Interface mutations in a minibinder against a Parcubacteria peptidase A2 domain-containing protein

The binder covers a largely nonpolar surface of the target, formed by a short helix and neighboring strands and bordered by a basic loop and a proline-containing loop. The target is a peptidase A2 domain-containing protein from the Parcubacteria group, and the binder is a 79-residue miniprotein that meets it mainly through its second and third helices.

Target sequence: MHGYFDAKDGRPKVSLKIKGRKGEKVISALFDTGSQLALSLPLIDLIEIGAEISGVEGVTYADRRTGAEYLFDVKVMLDGRERDVQANLIPDPSAEEAIIGTPLFDPYVVVIDFKNKSLGLLSEEEIAKLDRKKTPKEHEPPHEGRLFSKRGK

Starting binder sequence: NEEAEKELKKIVEEAKEKVEEAAKEEGEGTEEYGANIVKQAYKQLDEIIDKENIKEFIPLITVLIFSLIRKVFEVLEQQ

In silico complex, binder last:
Amino acid sequence: MHGYFDAKDGRPKVSLKIKGRKGEKVISALFDTGSQLALSLPLIDLIEIGAEISGVEGVTYADRRTGAEYLFDVKVMLDGRERDVQANLIPDPSAEEAIIGTPLFDPYVVVIDFKNKSLGLLSEEEIAKLDRKKTPKEHEPPHEGRLFSKRGK
Amino acid sequence: NEEAEKELKKIVEEAKEKVEEAAKEEGEGTEEYGANIVKQAYKQLDEIIDKENIKEFIPLITVLIFSLIRKVFEVLEQQ
């Protein structure tokens, strides 16, 4: 599957569907390799889909303060696959954007191309197809001259 | 529905009072007790929206639940 780079902030993002008791919604999420939280959501999105609070976890913030993280049960459609996820509430009431973290993209090889502004989440099958295409035997541009001319073909 | 709005606000204010009362007793377990209060209030508000079919109140409920969550955080910081 593919993400995109947001034209306004230049950051990599993914579109995904979240589902709850009342309905479903397509959202845009910041692709965050630094987050160990599967999914973090604005409260308004959680309420709109009718997500239920399923728990709370204690947390220690960077400034050593402690607090609580609220967890909601959500179904996530990502790459045509549905997963049950405990989403964290984003505690900022002005938040409008979700955050997707490593637990949801750990099944993929992730390619972030900052130069060309592309984001790819590649399955093992997709990677295998690229490896087959990457081994052509002719018309390969020479660099260092080390491979195809050496063999005399 | 003005009467539904008043009920939503009352539920949250009563939940905030329960959080404050729990904090005065011992302070221990306030995190878990506060979370249960938030869960119960959220469920009650959601049920009222479904029963009255008043989806236009979702932004109000969002504000009310955040105000309750902030109250729980204030109480936790005092410990």
């Amino acid at each position: 599957m593919h993400g995109y780079f947001d034209a306004k902030d230049g950051r990599p993002k993914v579109s995904l569907k979240i589902k709850g008791r009342k309905g479903e919604k397509v959202i845009s999420a910041l692709f965050d390799t630094g987050s160990q939280l599967a999914l973090s959501l604005p409260l308004i999105d959680l309420i709109e889909i009718g997500a239920e609070i399923s728990g709370v976890e204690g947390v220690t913030y960077a400034d050593r303060r402690t607090g609580a993280e609220y967890l909601f049960d959500v179904k996530v459609m990502l790459d045509g696959r549905e997963r049950d996820v405990q989403a964290n509430l984003i505690p900022d009431p002005s938040a409008e954007e979700a955050i997707i973290g490593t637990p949801l993209f750990d099944p993929y090889v992730v390619v972030i191309d900052f130069k060309n502004k592309s984001l790819g989440l590649l399955s093992e099958e997709e990677i295998a197809k690229l490896d087959r295409k990457k081994t052509p035997k002719e018309h390969e541009p020479p660099h260092e001259g080390r491979l195809f001319s050496k063999r005399g073909k | 529905n003005e009467e539904a709005e008043k009920e939503l606000k009352k539920i949250v204010e009563e939940a905030k009072e329960k959080v404050e009362e729990a904090a005065k007793e011992e302070g221990e377990g306030t995190e878990e007790y506060g979370a249960n209060i938030v869960k119960q209030a959220y469920k009650q508000l959601d049920e009222i929206i479904d029963k009255e079919n008043i989806k236009e109140f979702i932004p109000l409920i969002t504000v009310l639940i955040f105000s309750l969550i902030r109250k729980v955080f204030e109480v936790l910081e005092q410990q």

All structures and outcomes here are computational predictions, not measurements. Each design is made from and compared with the template, meaning the best design up to that point.

The first design carries D46A, in helix 2, where the binder's aspartate forms salt bridges with target R21 and K22. It ranks worse than the starting template. No reliable bound arrangement emerges, so its contacts cannot be read. Alanine may simply be too short to offer anything in place of the salt bridges.

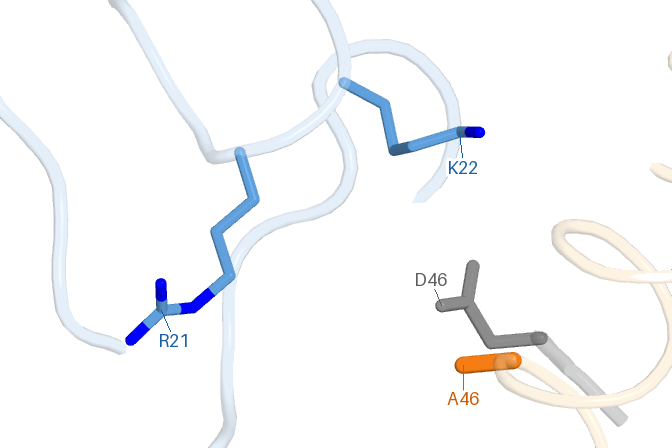
Binder mutation D46A beside target R21 and K22, with the old side chain in gray, the new one in orange and target residues in blue. Here and below, any dashes link polar atoms that lie close in one sampled model; the discussion ignores those that don't recur across predictions.

In E26G+F73N+E77P, the replaced binder residues are E26, a loop residue with no persistent target contact; F73, which rests on target A68 from helix 3; and E77, which pairs with target R65 from a loop. Predicted binding is improved, and this design becomes the template. Binder G26 and P77 make no steady contact and N73 only grazes target A68, while binder I61 gains contact with target I47. The old phenylalanine contact and salt bridge appear dispensable. Helix 3 may settle differently, but no single mutation can be credited.

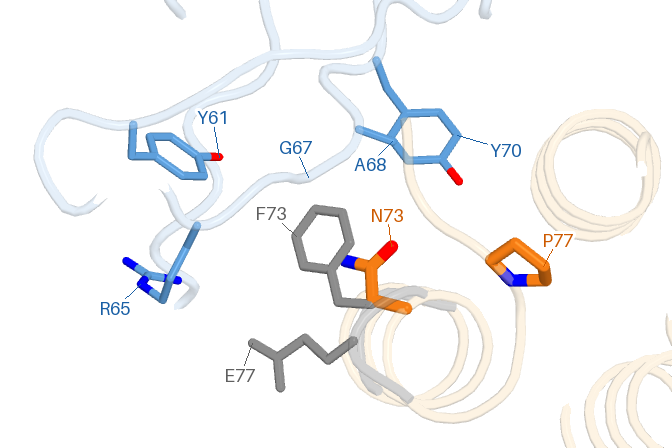
Binder mutations F73N and E77P with target Y61, R65, G67, A68 and Y70.

V38Y enlarges a helix 2 valine that lies against target Y70. The calculation strongly disfavors it. The new tyrosine still meets Y70, and binder N73 gains a hydrogen bond to that residue, but binder Y42 loses target I47 and binder I58 loses target E48. A plausible reading is that the ring is too large for the space and levers the binder away from the target helix.

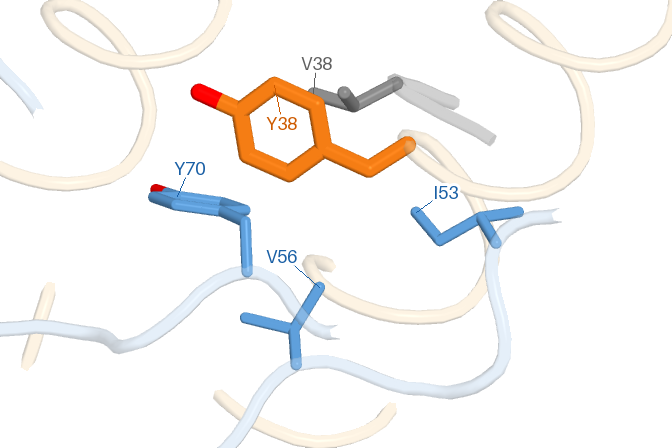
Binder mutation V38Y with target I53, V56 and Y70.

Y42F removes the hydroxyl from a helix 2 tyrosine that sits among target I47, I53 and F72 and hydrogen bonds to the backbone of target A51. The design underperforms in silico. Phenylalanine keeps target I47 and F72 and exchanges I53 for L43, but cannot make the hydrogen bond. The hydroxyl probably both satisfies a backbone polar group and holds the ring in position.

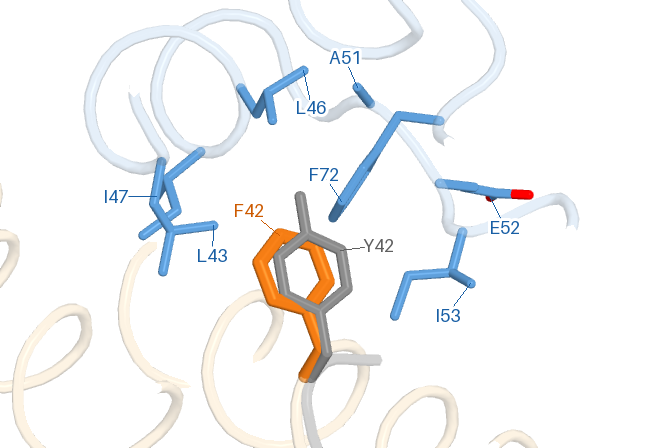
Binder mutation Y42F among target L43, I47, A51, I53 and F72.

Further along helix 2, I49L alters a residue that only brushes target K22 and I47. This design ranks better and is carried forward. Leucine touches the same two residues just as lightly, and the one contact gained is distant, between binder N73 and target G67. The local contacts do not explain the gain, although leucine generally suits a helix better than β-branched isoleucine does.

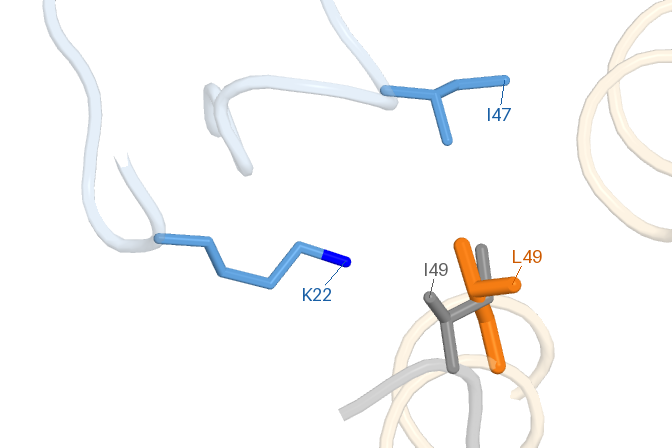
Binder mutation I49L near target K22 and I47.

A35R puts a long, charged side chain in place of a helix 2 alanine that faces target V56. The mutation is predicted to impair binding. Arginine reaches target V56, E57, G58 and A68, but binder N73 and Q78 both lose target G67, and N73 loses a hydrogen bond to the backbone of target A68. The added bulk seems to displace the binder's C-terminal end, so touching more residues locally brings no net benefit.

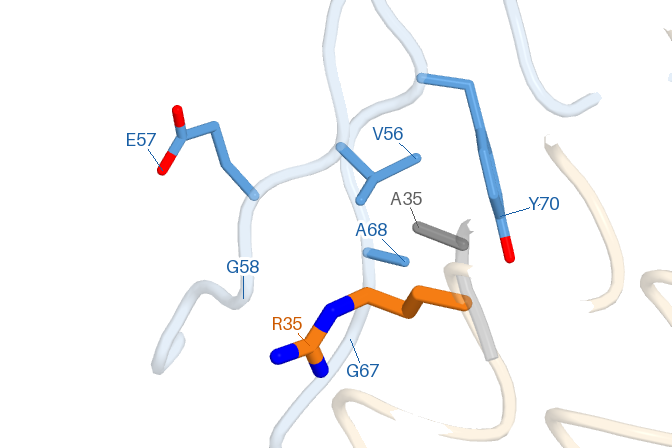
Binder mutation A35R with target V56, E57, G58, G67, A68 and Y70.

G34P+L49I+N73R changes binder G34, which lightly touches target Y70, reverses the mutation beside target K22 and I47, and replaces the asparagine that contacts target G67 and the A68 backbone. Predicted binding is essentially unchanged, and the template stays. Neither P34 nor R73 of the binder holds a steady contact, and I49 remains peripheral. Binder A35 and K43 gain target Y70 and I53, respectively, while binder Q78 loses target G67. Either the asparagine's contacts matter little or the changes offset one another.

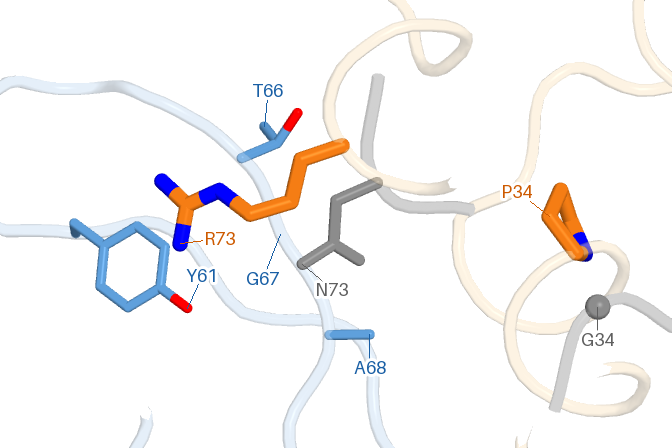
Binder mutations N73R and G34P with target Y61, T66, G67 and A68.

Y42L+D46Q+F66W alters the tyrosine bonded to target A51, the aspartate paired with target R21 and K22, and a helix 3 phenylalanine lying across target L43, L89, P91, D92 and P93. The combination ranks far worse. Binder L42 retains only target F72, and Q46 skims target R21, I47 and G50 without salt bridges, whereas W66 keeps the phenylalanine's partners. Binder N73 also loses target G67 and A68. The loss of tyrosine is a likely contributor, given Y42F, but its share is not isolated.

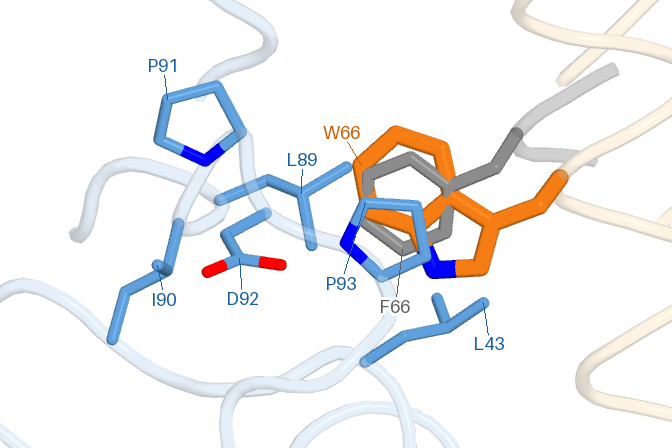
Binder mutation F66W against target L43 and L89 through P93.

I58L+F66M pairs another replacement of that phenylalanine with a change to the helix 3 isoleucine resting on target I44 and I47. Predicted binding is reduced. Binder L58 keeps both partners and adds target E48, M66 keeps all but target D92, and binder K39 comes away from target I53. Altered branching at position 58 or greater flexibility at 66 could be responsible; these modest contact changes do not settle which.

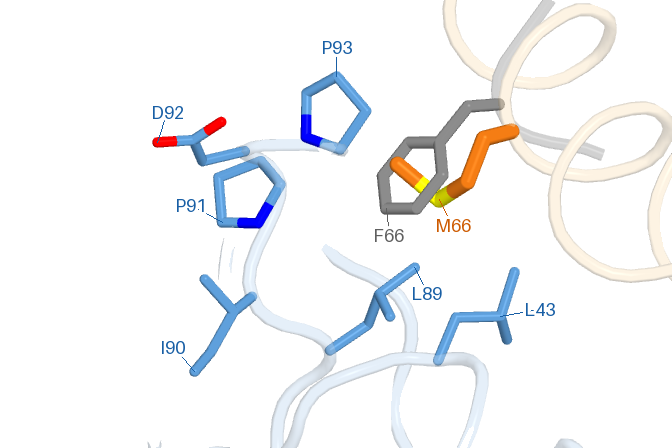
Binder mutation F66M with target L43, L89, P91, D92 and P93.

F66T, made alone, puts a small polar residue where the ring spans target L43, L89 and P91 through P93. The design ranks about level with the template, which is retained. Threonine reaches only target P93. The ring's broad footprint therefore seems to contribute little overall, which cautions against blaming position 66 for the previous two outcomes.

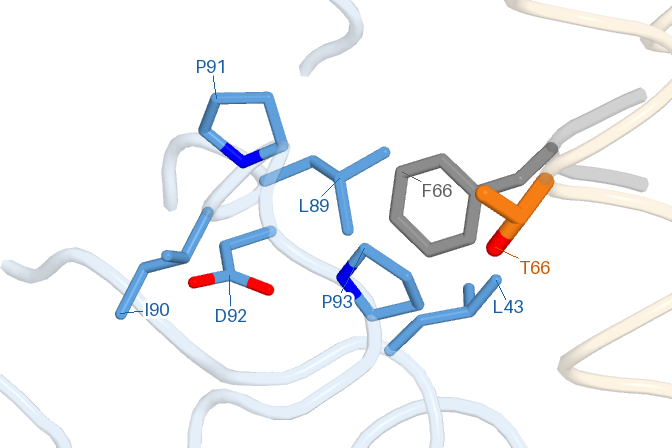
Binder mutation F66T beside target L43 and the segment from L89 to P93.

E31R+Y42W+T62F replaces a helix 2 glutamate that barely reaches target E57 and G58, the tyrosine seated among target I47, I53 and F72, and a helix 3 threonine touching target L43. It underperforms in silico by a wide margin. Binder R31 grazes target T66 and G67, and F62 adds target P93. Binder W42 still bonds to the target A51 backbone but trades target I53 for L43 and L46. Meanwhile, binder I58 loses target I47, and binder N73 and Q78 lose target G67. Two larger rings around target L43 may crowd the interface, and keeping the hydrogen bond is evidently not enough.

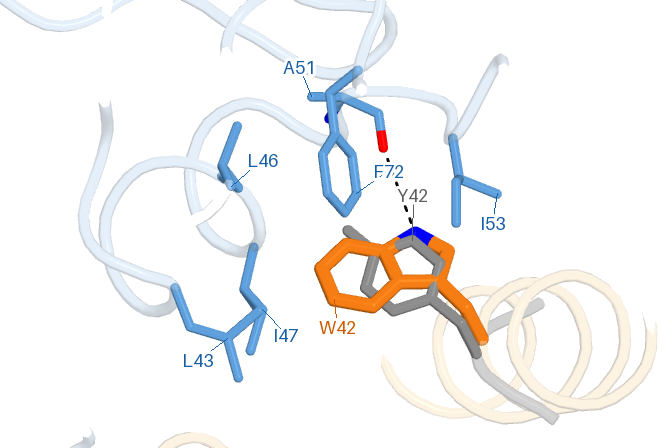
Binder mutation Y42W among target L43, L46, I47, A51, I53 and F72.

Y42G+T62F+V72I removes the same tyrosine's side chain altogether, again replaces the threonine on target L43, and enlarges a helix 3 valine at the fringe of target Y70. Predicted binding is sharply reduced. The binder cannot be placed on the target with confidence, leaving no contacts to interpret. Emptying the tyrosine's site is a plausible cause, though the other mutations may contribute.

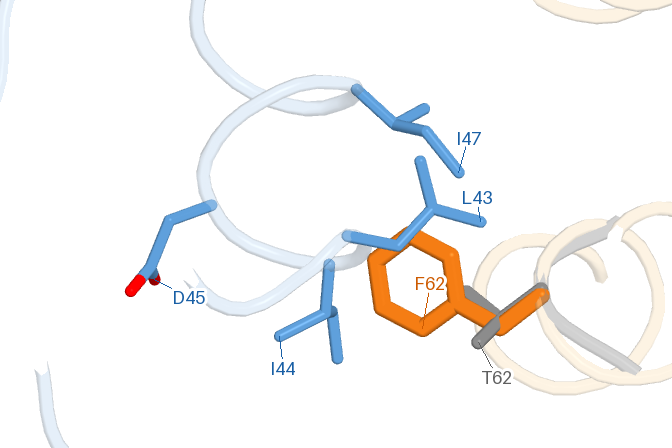
Binder mutation T62F, with the variant laid onto the template's pose, near target L43, I44, D45 and I47.

K39H+I65P changes a helix 2 lysine that leans on target I53 and a helix 3 isoleucine that contacts target L43. This pair is heavily disfavored by the calculation and yields no dependable pose. Proline lacks the amide hydrogen needed in the middle of a helix, so distortion of helix 3 is a reasonable suspicion, but the histidine's effect cannot be separated from it.

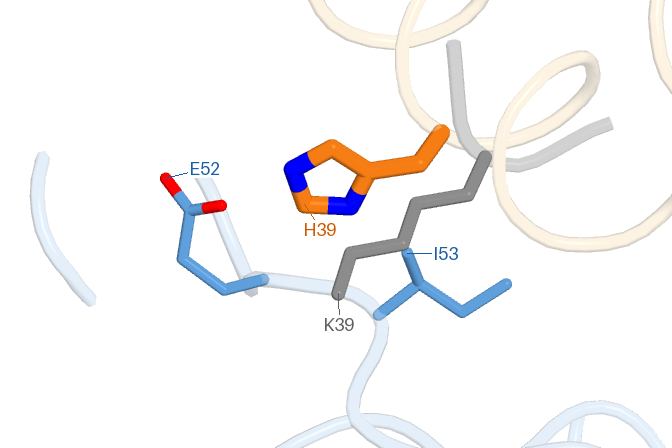
Binder mutation K39H next to target E52 and I53.

T62H replaces the helix 3 threonine whose only partner is target L43. The design outperforms the template in silico and takes its place. Histidine keeps L43, extends to target I44 and P93, and hydrogen bonds to the P93 backbone, although binder N73 loses target G67 and A68. The imidazole seems suited to bridging the target's helix and loop, offering both a flat surface and a polar nitrogen. Phenylalanine could not form that bond, but it appeared only alongside changes to binder Y42, so the two rings cannot be compared directly.

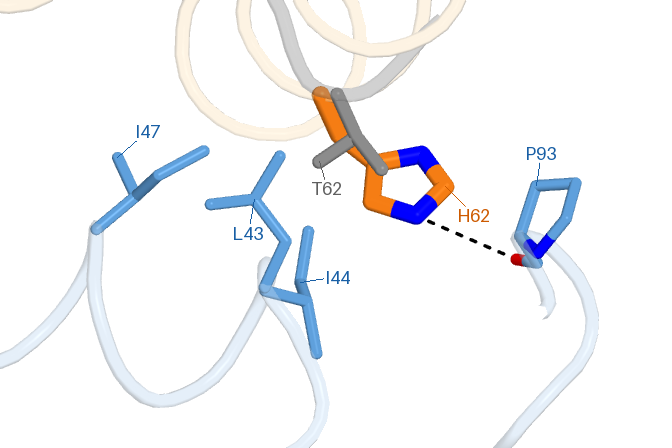
Binder mutation T62H with target L43, I44, I47 and P93.

Q78N shortens a glutamine in the binder's C-terminal tail that lies against target T66. It ranks worse. Asparagine touches the same residue, so the contacts offer no explanation.

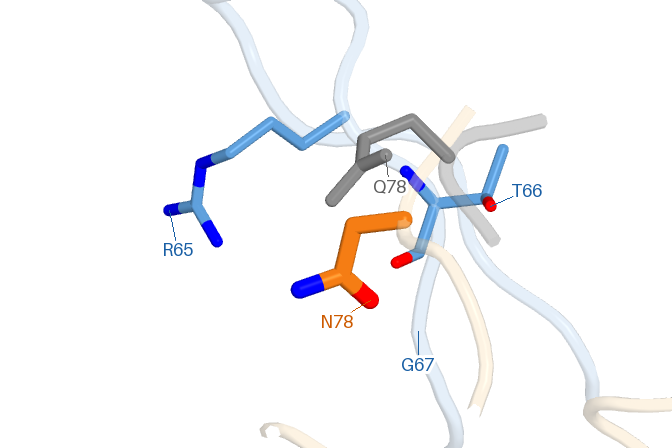
Binder mutation Q78N, with the old binder laid onto the new pose, near target R65, T66 and G67.

E31P+D46M replaces two acidic residues in helix 2: E31, which has no lasting target contact in this template, and D46, the partner of target R21 and K22. The pair is predicted to improve binding and is kept. Binder P31 rests on target T66 and G67, M46 gives up the salt bridges for nonpolar contact with target I47, and binder L49 now packs against target K22. Binder D50 still pairs with both basic residues. Methionine may supply packing that alanine could not, and proline is usually better tolerated near the start of a helix than in its middle. Neither mutation is tested alone, so the gain belongs to the pair.

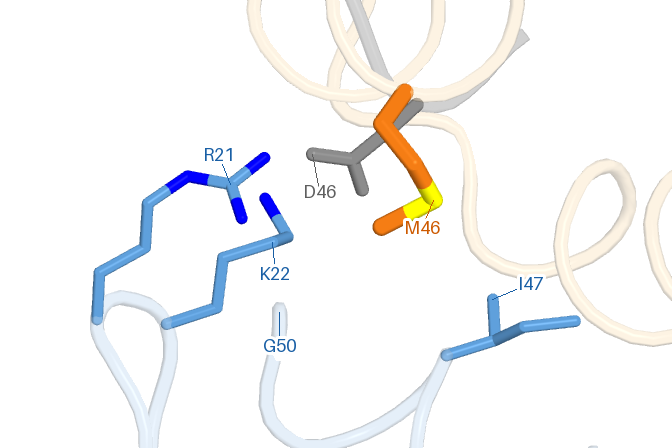
Binder mutation D46M with target R21, K22, I47 and G50.

This last design is the best overall. It carries E26G+E31P+D46M+I49L+T62H+F73N+E77P, ranks far better than the starting binder, and has a confidently predicted interface.

Final binder sequence: NEEAEKELKKIVEEAKEKVEEAAKEGGEGTPEYGANIVKQAYKQLMEILDKENIKEFIPLIHVLIFSLIRKVNEVLPQQ

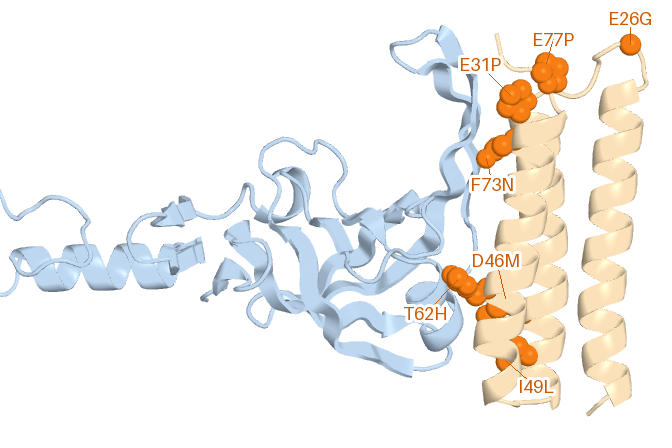
The whole final complex, with the target in pale blue, the binder in pale orange and the side chains that differ from the start as orange spheres.

The predictions favor a binder that covers this target's nonpolar surface with closely fitting side chains and adds hydrogen bonds to its backbone. The clearest preferences are tyrosine at binder position 42, lying on target I53 and F72 and bonding to A51, and histidine at position 62, spanning target L43, I44 and P93 and bonding to the last of these. Around them, binder isoleucines 58, 61 and 65 cover the target helix, while binder A35, V38 and I69 meet target Y70 and binder K39 lies on target I53. Near the basic loop, the favored arrangement has leucine at 49, retains the untested aspartate at 50 opposite target R21 and K22, and places methionine at 46, in combination with proline at 31 at the far end of the helix. Binder position 66 tolerates threonine despite the phenylalanine's many contacts, and the original contacts at 73 and 77 can be given up.

The calculation disfavors bulky replacements at binder positions 35 and 38, alanine at 46, asparagine at 78, and every design tested that replaces Y42. On the less direct evidence of combined mutations, it also argues against proline within helix 3 and against crowding large rings around target L43.